Designing a minibinder for a phage coil-containing protein

The target is a coil-containing protein from an unclassified member of the Caudoviricetes, the tailed phages, and the sequence used may be just one domain of it. The site combines a helical face, neighbouring strands and several loops.

Target sequence: MSKVIYADCYDPDNRYVIYEDTPHEVVRNTYKWVNYKDKSGKLLPSPVQVLLKDLDKSHLETLCYFTLKGFPESVNKFMVDEWNYRIDMEI

Starting binder, 66 residues: SPPPPLSLEQATERLFHFIFSVPPASVEEAIAMHRALIARVPEEDRPEFEARFEKMLEALEEYKAQ

Computed backbone of the complex, before any changes:
């Protein structure tokens, strides 16, 4: 049985899990980041969920750096895998 | 009425998403959000939540020092 490496605890209406062996094509369409700010850096009236595949490039770069410290480790994996995926797919 | 309690993991995720926005939170904003969230965390989980916050602050300060 595959090991769970991430379980959503933000949205009680749309819980999801990601397994250690989940392909990145699935991960990028499953994991959701919660944006507190809009693209200009201003606080949103309420936070907005964004799929990993839809994260702005500059935000993704920053998150690769921040999550490199290994906390949380699964999220760092997701950010690095998405960064590499975009390079590999030339997007 | 008081806000509903949060599990350790819920509080950790909210803190992480807030601090590591673009641009990242200021140290003052991070401290304020940590204070607001810890009140909702079960008392037995607060030491671990504090430890996680300290790691996030270290990462934030290292990033800003670049």
């Amino acid at each position: 049985m595959s090991k769970v490496i991430y379980a959503d605890c933000y949205d009680p209406d749309n819980r999801y899990v990601i397994y250690e062996d989940t392909p990145h094509e699935v991960v990028r369409n499953t994991y959701k980041w919660v944006n507190y700010k809009d693209k200009s850096g201003k606080l949103l009236p309420s936070p907005v969920q964004v799929l990993l595949k839809d994260l702005d490039k500059s935000h993704l770069e920053t998150l690769c750096y921040f999550t490199l410290k290994g906390f949380p480790e699964s999220v760092n994996k997701f950010m690095v895998d998405e960064w590499n995926y975009r390079i590999d797919m030339e997007i | 009425s008081p806000p509903p309690p949060l599990s350790l993991e819920q509080a950790t995720e909210r803190l992480f998403h807030f601090i590591f926005s673009v641009p990242p939170a200021s140290v003052e904003e991070a401290i304020a959000m940590h204070r607001a969230l810890i009140a909702r965390v079960p008392e037995e989980d607060r030491p671990e939540f504090e430890a996680r916050f300290e790691k996030m602050l270290e990462a934030l300060e290292e990033y800003k020092a670049q």

The helical side of the site includes target H59, Y65 and F66, followed by a loop bearing F71 and P72. The strands contribute Y6, W33 and V34, with C9, Y36 and K37 in adjoining loops. The binder meets this surface mainly through helix 1, the loop after it and helix 3.

All structures and changes in binding described here are computed predictions, not measurements. Each variant is built on the best design so far, called the template, and compared with it. Substitutions always refer to the binder.

1. Q10M with P23T scores about level with the template, so the starting design stays. M10 in helix 1 still rests on target C9 but cannot keep glutamine's hydrogen bond to its backbone. In the loop, T23 bonds to the backbone of target K39, replacing proline's backbone bond to K37 and contact with G41. Binder F18 also picks up target K37 and L43, so gains and losses may cancel.

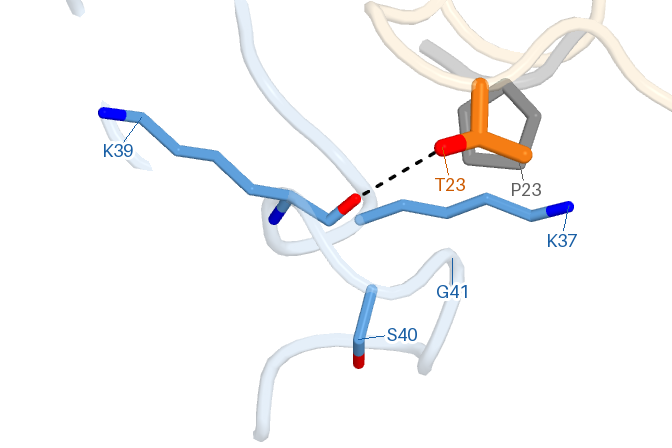
P23T near target K37, K39, S40 and G41, with the old side chain gray, the new one orange and target residues blue. Only one of the repeated predictions is pictured each time, with dashes for its possible hydrogen bonds; the description keeps to bonds found in a majority of the models.

2. H17Q scores below the template and is dropped. The helix 1 histidine lies against target W33, V34 and Y36, whereas glutamine here keeps only W33 and V34. Binder P23 also loses its backbone bond to target K37. Binder F16 gains target F66, but that apparently does not make up for the looser fit along this edge.

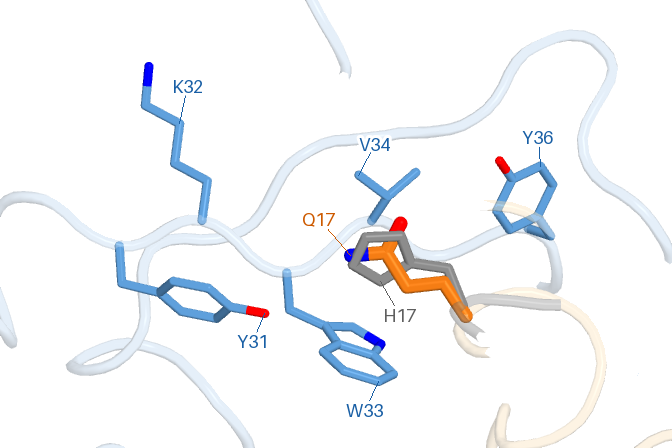
H17Q beside target Y31, K32, W33, V34 and Y36.

3. F20W, S21W and Q66W together score below the template. The loop tryptophans reach more of the target: W20 adds W33 and L63, while W21 adds N35, D38 and H59 and bonds to the D38 backbone. However, the terminal W66 lacks glutamine's hydrogen bond to target Y65, binder P23 leaves target K37 and G41, and binder F16 leaves target P72. The added bulk may displace its neighbours, and none of it is kept.

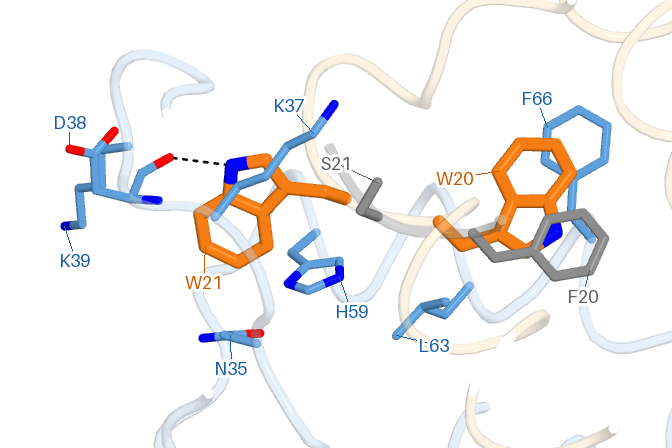
F20W and S21W among target N35, K37, D38, K39, H59, L63 and F66.

4. With E13P and F18L, both in helix 1, the variant lands far below the template and is discarded. Previously, E13 hydrogen-bonds to target Y6 and touches C9, while F18 leans on target Y36. The variant has no reliably predicted binding arrangement, so its contacts cannot be read. Proline is the natural suspect because it breaks backbone hydrogen bonding within a helix, though F18L may contribute.

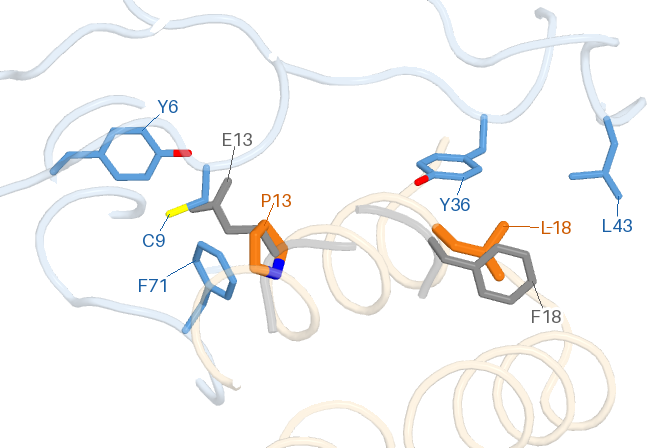
E13P and F18L with target Y6, C9, Y36, L43 and F71.

5. E13Y plus Q66G scores far below the template, which stands. Y13 gives up target Y6, lying instead against C9, Y10 and V34 and bonding to the K32 backbone. G66 has no side chain to hold target Y65. Binder F16 also loses target P72, and binder F20 its backbone bond to target H59. The ring may nudge helix 1 out of place, but either substitution could be responsible.

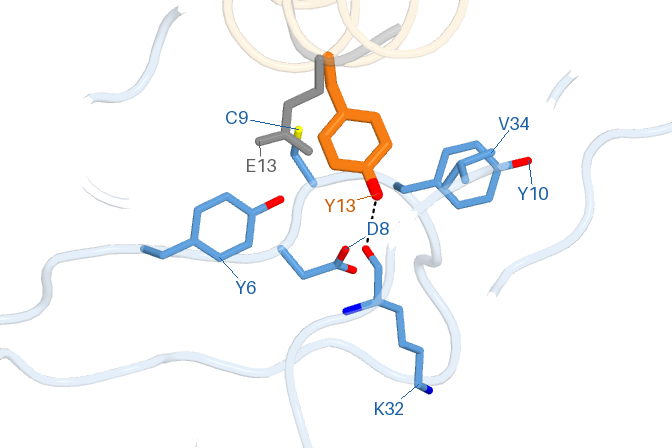
E13Y near target Y6, D8, C9, Y10, K32 and V34.

6. R52K and Y63F in helix 3 leave the score essentially unchanged and are not adopted. K52 loses arginine's contact with target F71. F63 stays on target T62 and F66 but leaves Y65, and binder F16 slips off target P72. This suggests that neither the arginine's head group nor the tyrosine's hydroxyl is essential here.

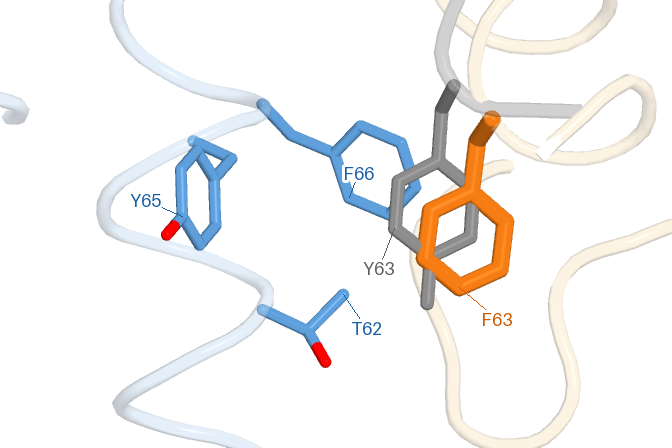
Y63F against target T62, Y65 and F66.

7. E13M, R35K and R52N score above the template, and all three are carried forward. M13 trades the hydrogen bond to target Y6 for contact with P72 while keeping C9, a plausible fit for a flexible, nonpolar side chain. N52 lies against target F71 as arginine did, and position 35 in helix 2 has no consistent target contact before or after. M13 offers the clearest explanation, although its effect is not isolated.

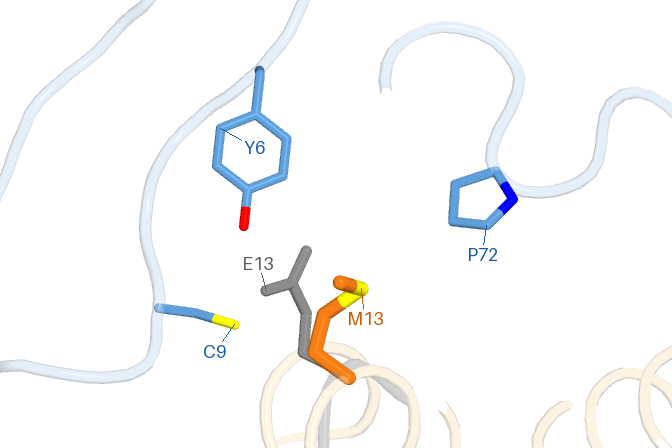
E13M with target Y6, C9 and P72.

8. The pair R14A and E29P scores below the new template and is set aside. Position 14 in helix 1 only grazes target Y36, whether arginine or alanine. E29 in helix 2 forms a salt bridge with target K37, which proline cannot. Losing that charge pair is the likelier cause, though proline could also disturb the helix.

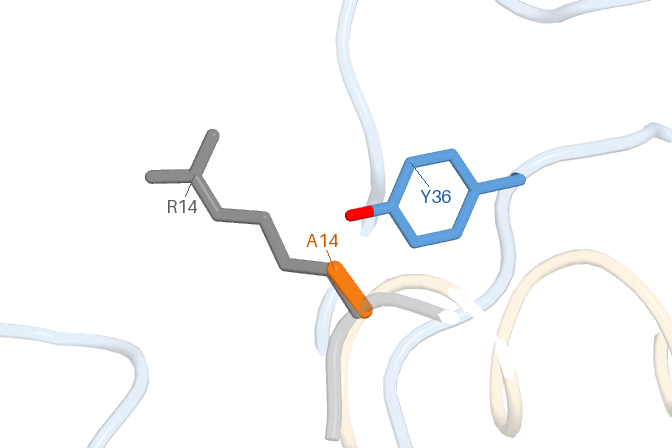
R14A next to target Y36.

9. P24A with A59V roughly ties the template, so nothing changes. A24 in the loop keeps proline's contact with target F66. In helix 3, A59 hardly reaches that ring, whereas V59 sits against both target Y65 and F66. Binder Q66 meanwhile loses its packing against target Y65, perhaps offsetting the extra nonpolar contact.

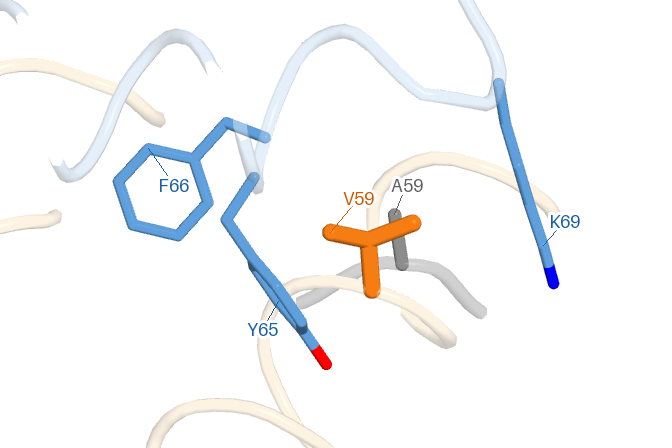
A59V near target Y65, F66 and K69.

10. E9P alone scores far below the template and is rejected. The glutamate, early in helix 1, rests on target C9. Proline loses that contact, and the binder shifts on the target. New contacts form with target Y6, Y10 and P72, but binder T12 leaves target F71, V22 leaves target H59, and E62 loses its salt bridge to target K69. A local backbone constraint seems to upset the whole interface.

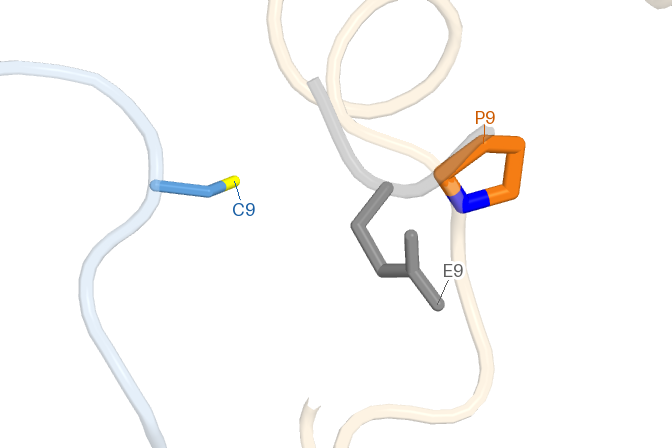
E9P beside target C9.

11. Combining the reversion M13E with H17Q and Y63M scores below the template, which is retained. E13 recovers the hydrogen bond to target Y6 but gives up C9 and P72. Q17 this time keeps histidine's partners, target W33, V34 and Y36. M63 holds target F66 but loses T62 and Y65, and binder Q66 stops bonding to target Y65. Thinner packing at 13 and 63 could explain the drop.

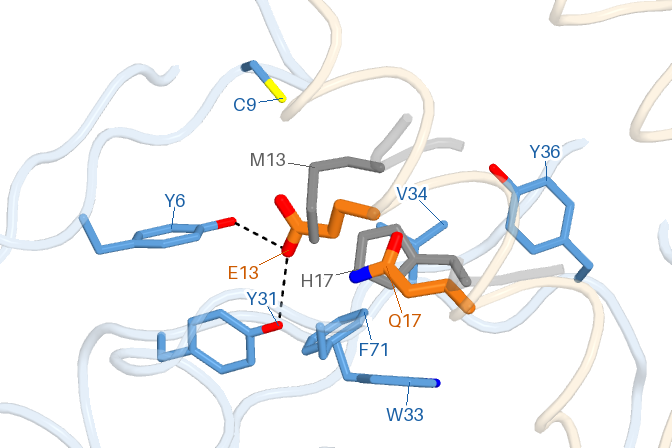
H17Q and M13E with target Y6, C9, Y31, W33, V34, Y36 and F71.

12. F18Y, N52I and Q66A come in below the template and go no further. Y18 still meets target Y36, and I52 still meets target F71. The visible loss is at the binder's C-terminus, where alanine cannot maintain glutamine's hydrogen bond and packing with target Y65. That is a reasonable cause, but the other substitutions may have costs that the contacts do not reveal.

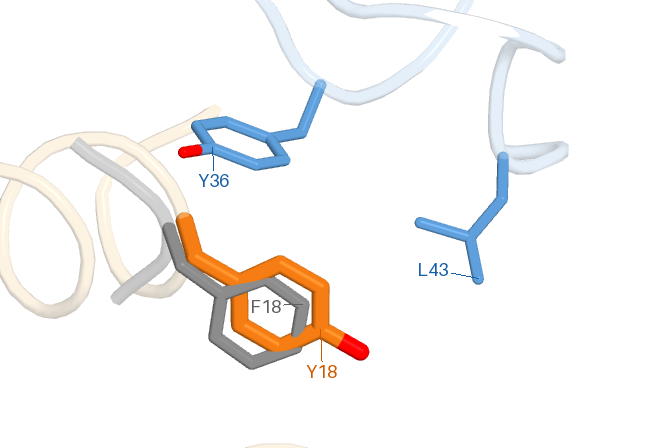
F18Y near target Y36 and L43.

13. E29W with N52L scores far below the template and is dropped. L52 keeps asparagine's contact with target F71, but W29 abandons the salt bridge to target K37 and finds no lasting partner. As in variant 8, removing the acid accompanies a decline, suggesting that the target lysine prefers an opposite charge nearby.

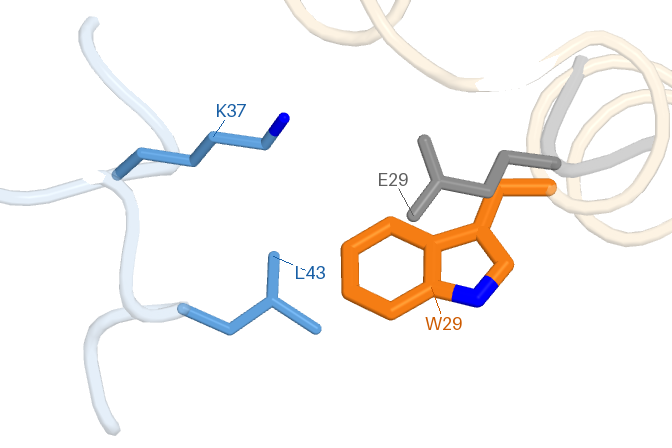
E29W with target K37 and L43.

14. P23L scores above the template and becomes the new one. This loop position gives up its backbone hydrogen bond to target K37, and leucine settles against target S40. Binder F18 gains target K37 and binder A59 gains target K69, while binder Q66 loses its packing on target Y65. As the only substitution, leucine gets the credit, possibly because it combines nonpolar reach with a less constrained backbone.

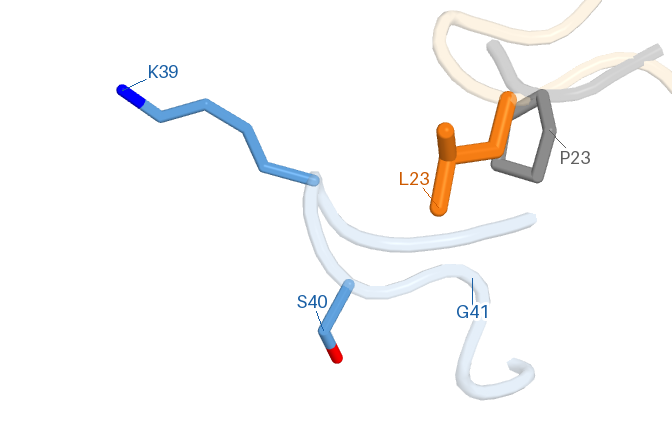
P23L beside target K39, S40 and G41.

15. H17Q together with A59R scores above the template, and both are kept. Q17 retains target W33, V34 and Y36 and adds a hydrogen bond to the V34 backbone, absent in variants 2 and 11. R59 lies against target F66, and binder F16 gains target F66 and P72. These gains apparently outweigh placing arginine near the like-charged target K69 and losing that lysine's salt bridge to binder E62. Since H17Q alone lowered the score earlier, either its effect depends on context or R59 supplies the benefit.

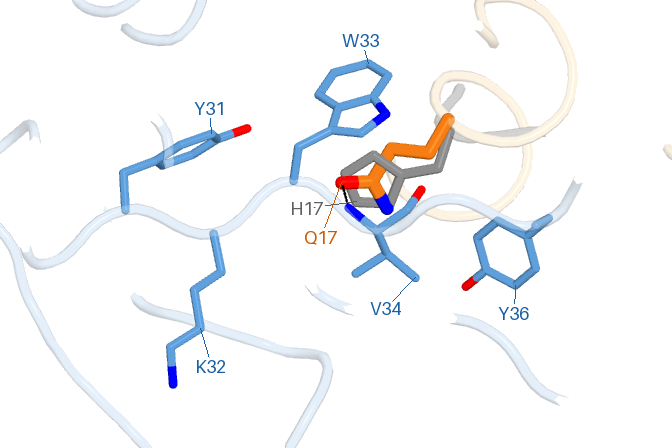
H17Q with target Y31, K32, W33, V34 and Y36.

16. F16Y scores below the template, so phenylalanine stays. F16 in helix 1 nests among target W33, F66, T67 and P72. Tyrosine bonds to the backbone of target F66 and T67, but trades packing on F66 and P72 for F71. Binder Q17 also loses its bond to target V34, and binder K55 leaves target F71. Satisfying the hydroxyl probably pulls the ring from its best position.

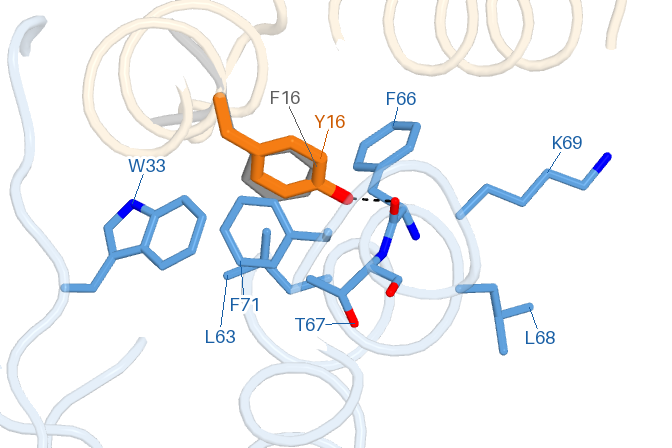
F16Y among target W33, L63, F66, T67, L68, K69 and F71.

17. F16I also falls below the template and is not kept. Isoleucine touches target W33 and F71 but misses F66, T67 and P72. Binder T12, N52 and K55 all lose target F71, although binder F20 gains it. Taken with F16Y, this suggests that the pocket needs a flat, nonpolar ring, and that a shorter, branched side chain cannot fill it.

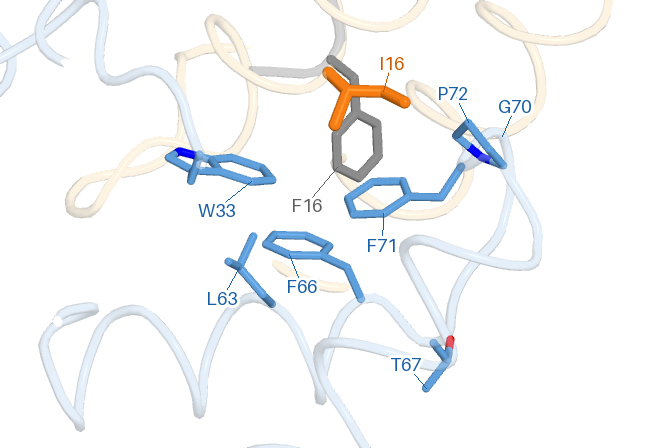
F16I among target W33, L63, F66, T67, G70, F71 and P72.

18. E29Q with N52Q scores far below the template, which remains in place. Q52 still contacts target F71, though binder K55 no longer does. Q29 has nearly glutamate's shape without its charge, and only brushes target K37 and G41. Binder F18, S21 and L23 form hydrogen bonds to target K37, yet these seem a poor replacement for the salt bridge. The pattern points to charge at 29, although that position is never changed alone.

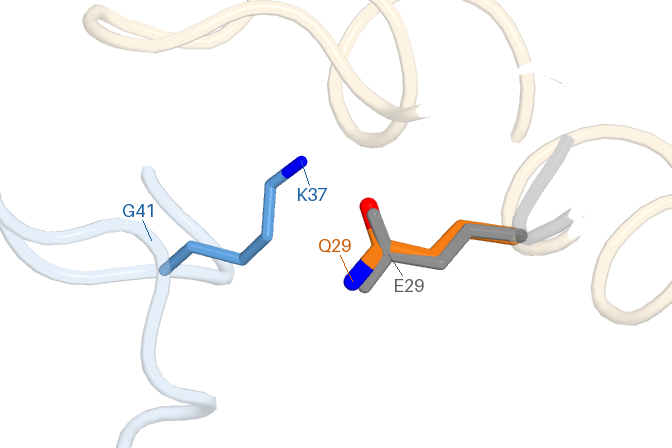
E29Q near target K37 and G41.

The best design overall is variant 15, carrying E13M, H17Q, P23L, R35K, R52N and A59R. It scores far above the starting design in predicted binding, and its interface is modelled with confidence.

Final sequence: SPPPPLSLEQATMRLFQFIFSVLPASVEEAIAMHKALIARVPEEDRPEFEANFEKMLERLEEYKAQ

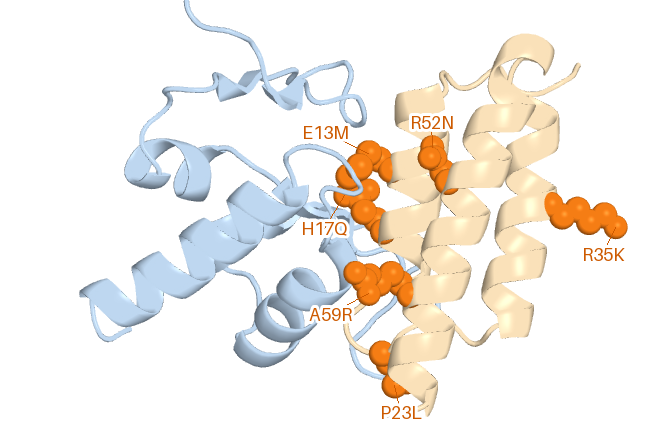
The whole final complex, with the target pale blue, the binder pale orange and side chains that differ from the start as orange spheres.

For this target, the predictions favor a largely nonpolar interface centred on binder F16, which fits among target W33, F66, T67 and P72 better than tyrosine or isoleucine. Leucine at binder 23, beside target S40 and G41, is the one improvement shown in isolation. Methionine at binder 13 appears to suit target C9 and P72. Binder F20, P24, R59 and Y63 surround target F66, while T12, N52, K55 and M56 gather around target F71.

Among polar contacts, the predictions favor an acid at binder 29 facing target K37 and, less certainly, glutamine at 66 bonding to target Y65. Glutamine at binder 17 is favored only in the setting where it bonds to the target V34 backbone and comes with R59.

The changes to avoid, by these predictions, are proline in helix 1, removing the charge at 29 and crowding the loop with tryptophans, though only E9P among these is tested alone. Extra contacts or hydrogen bonds are no guarantee of better predicted binding when they displace existing ones.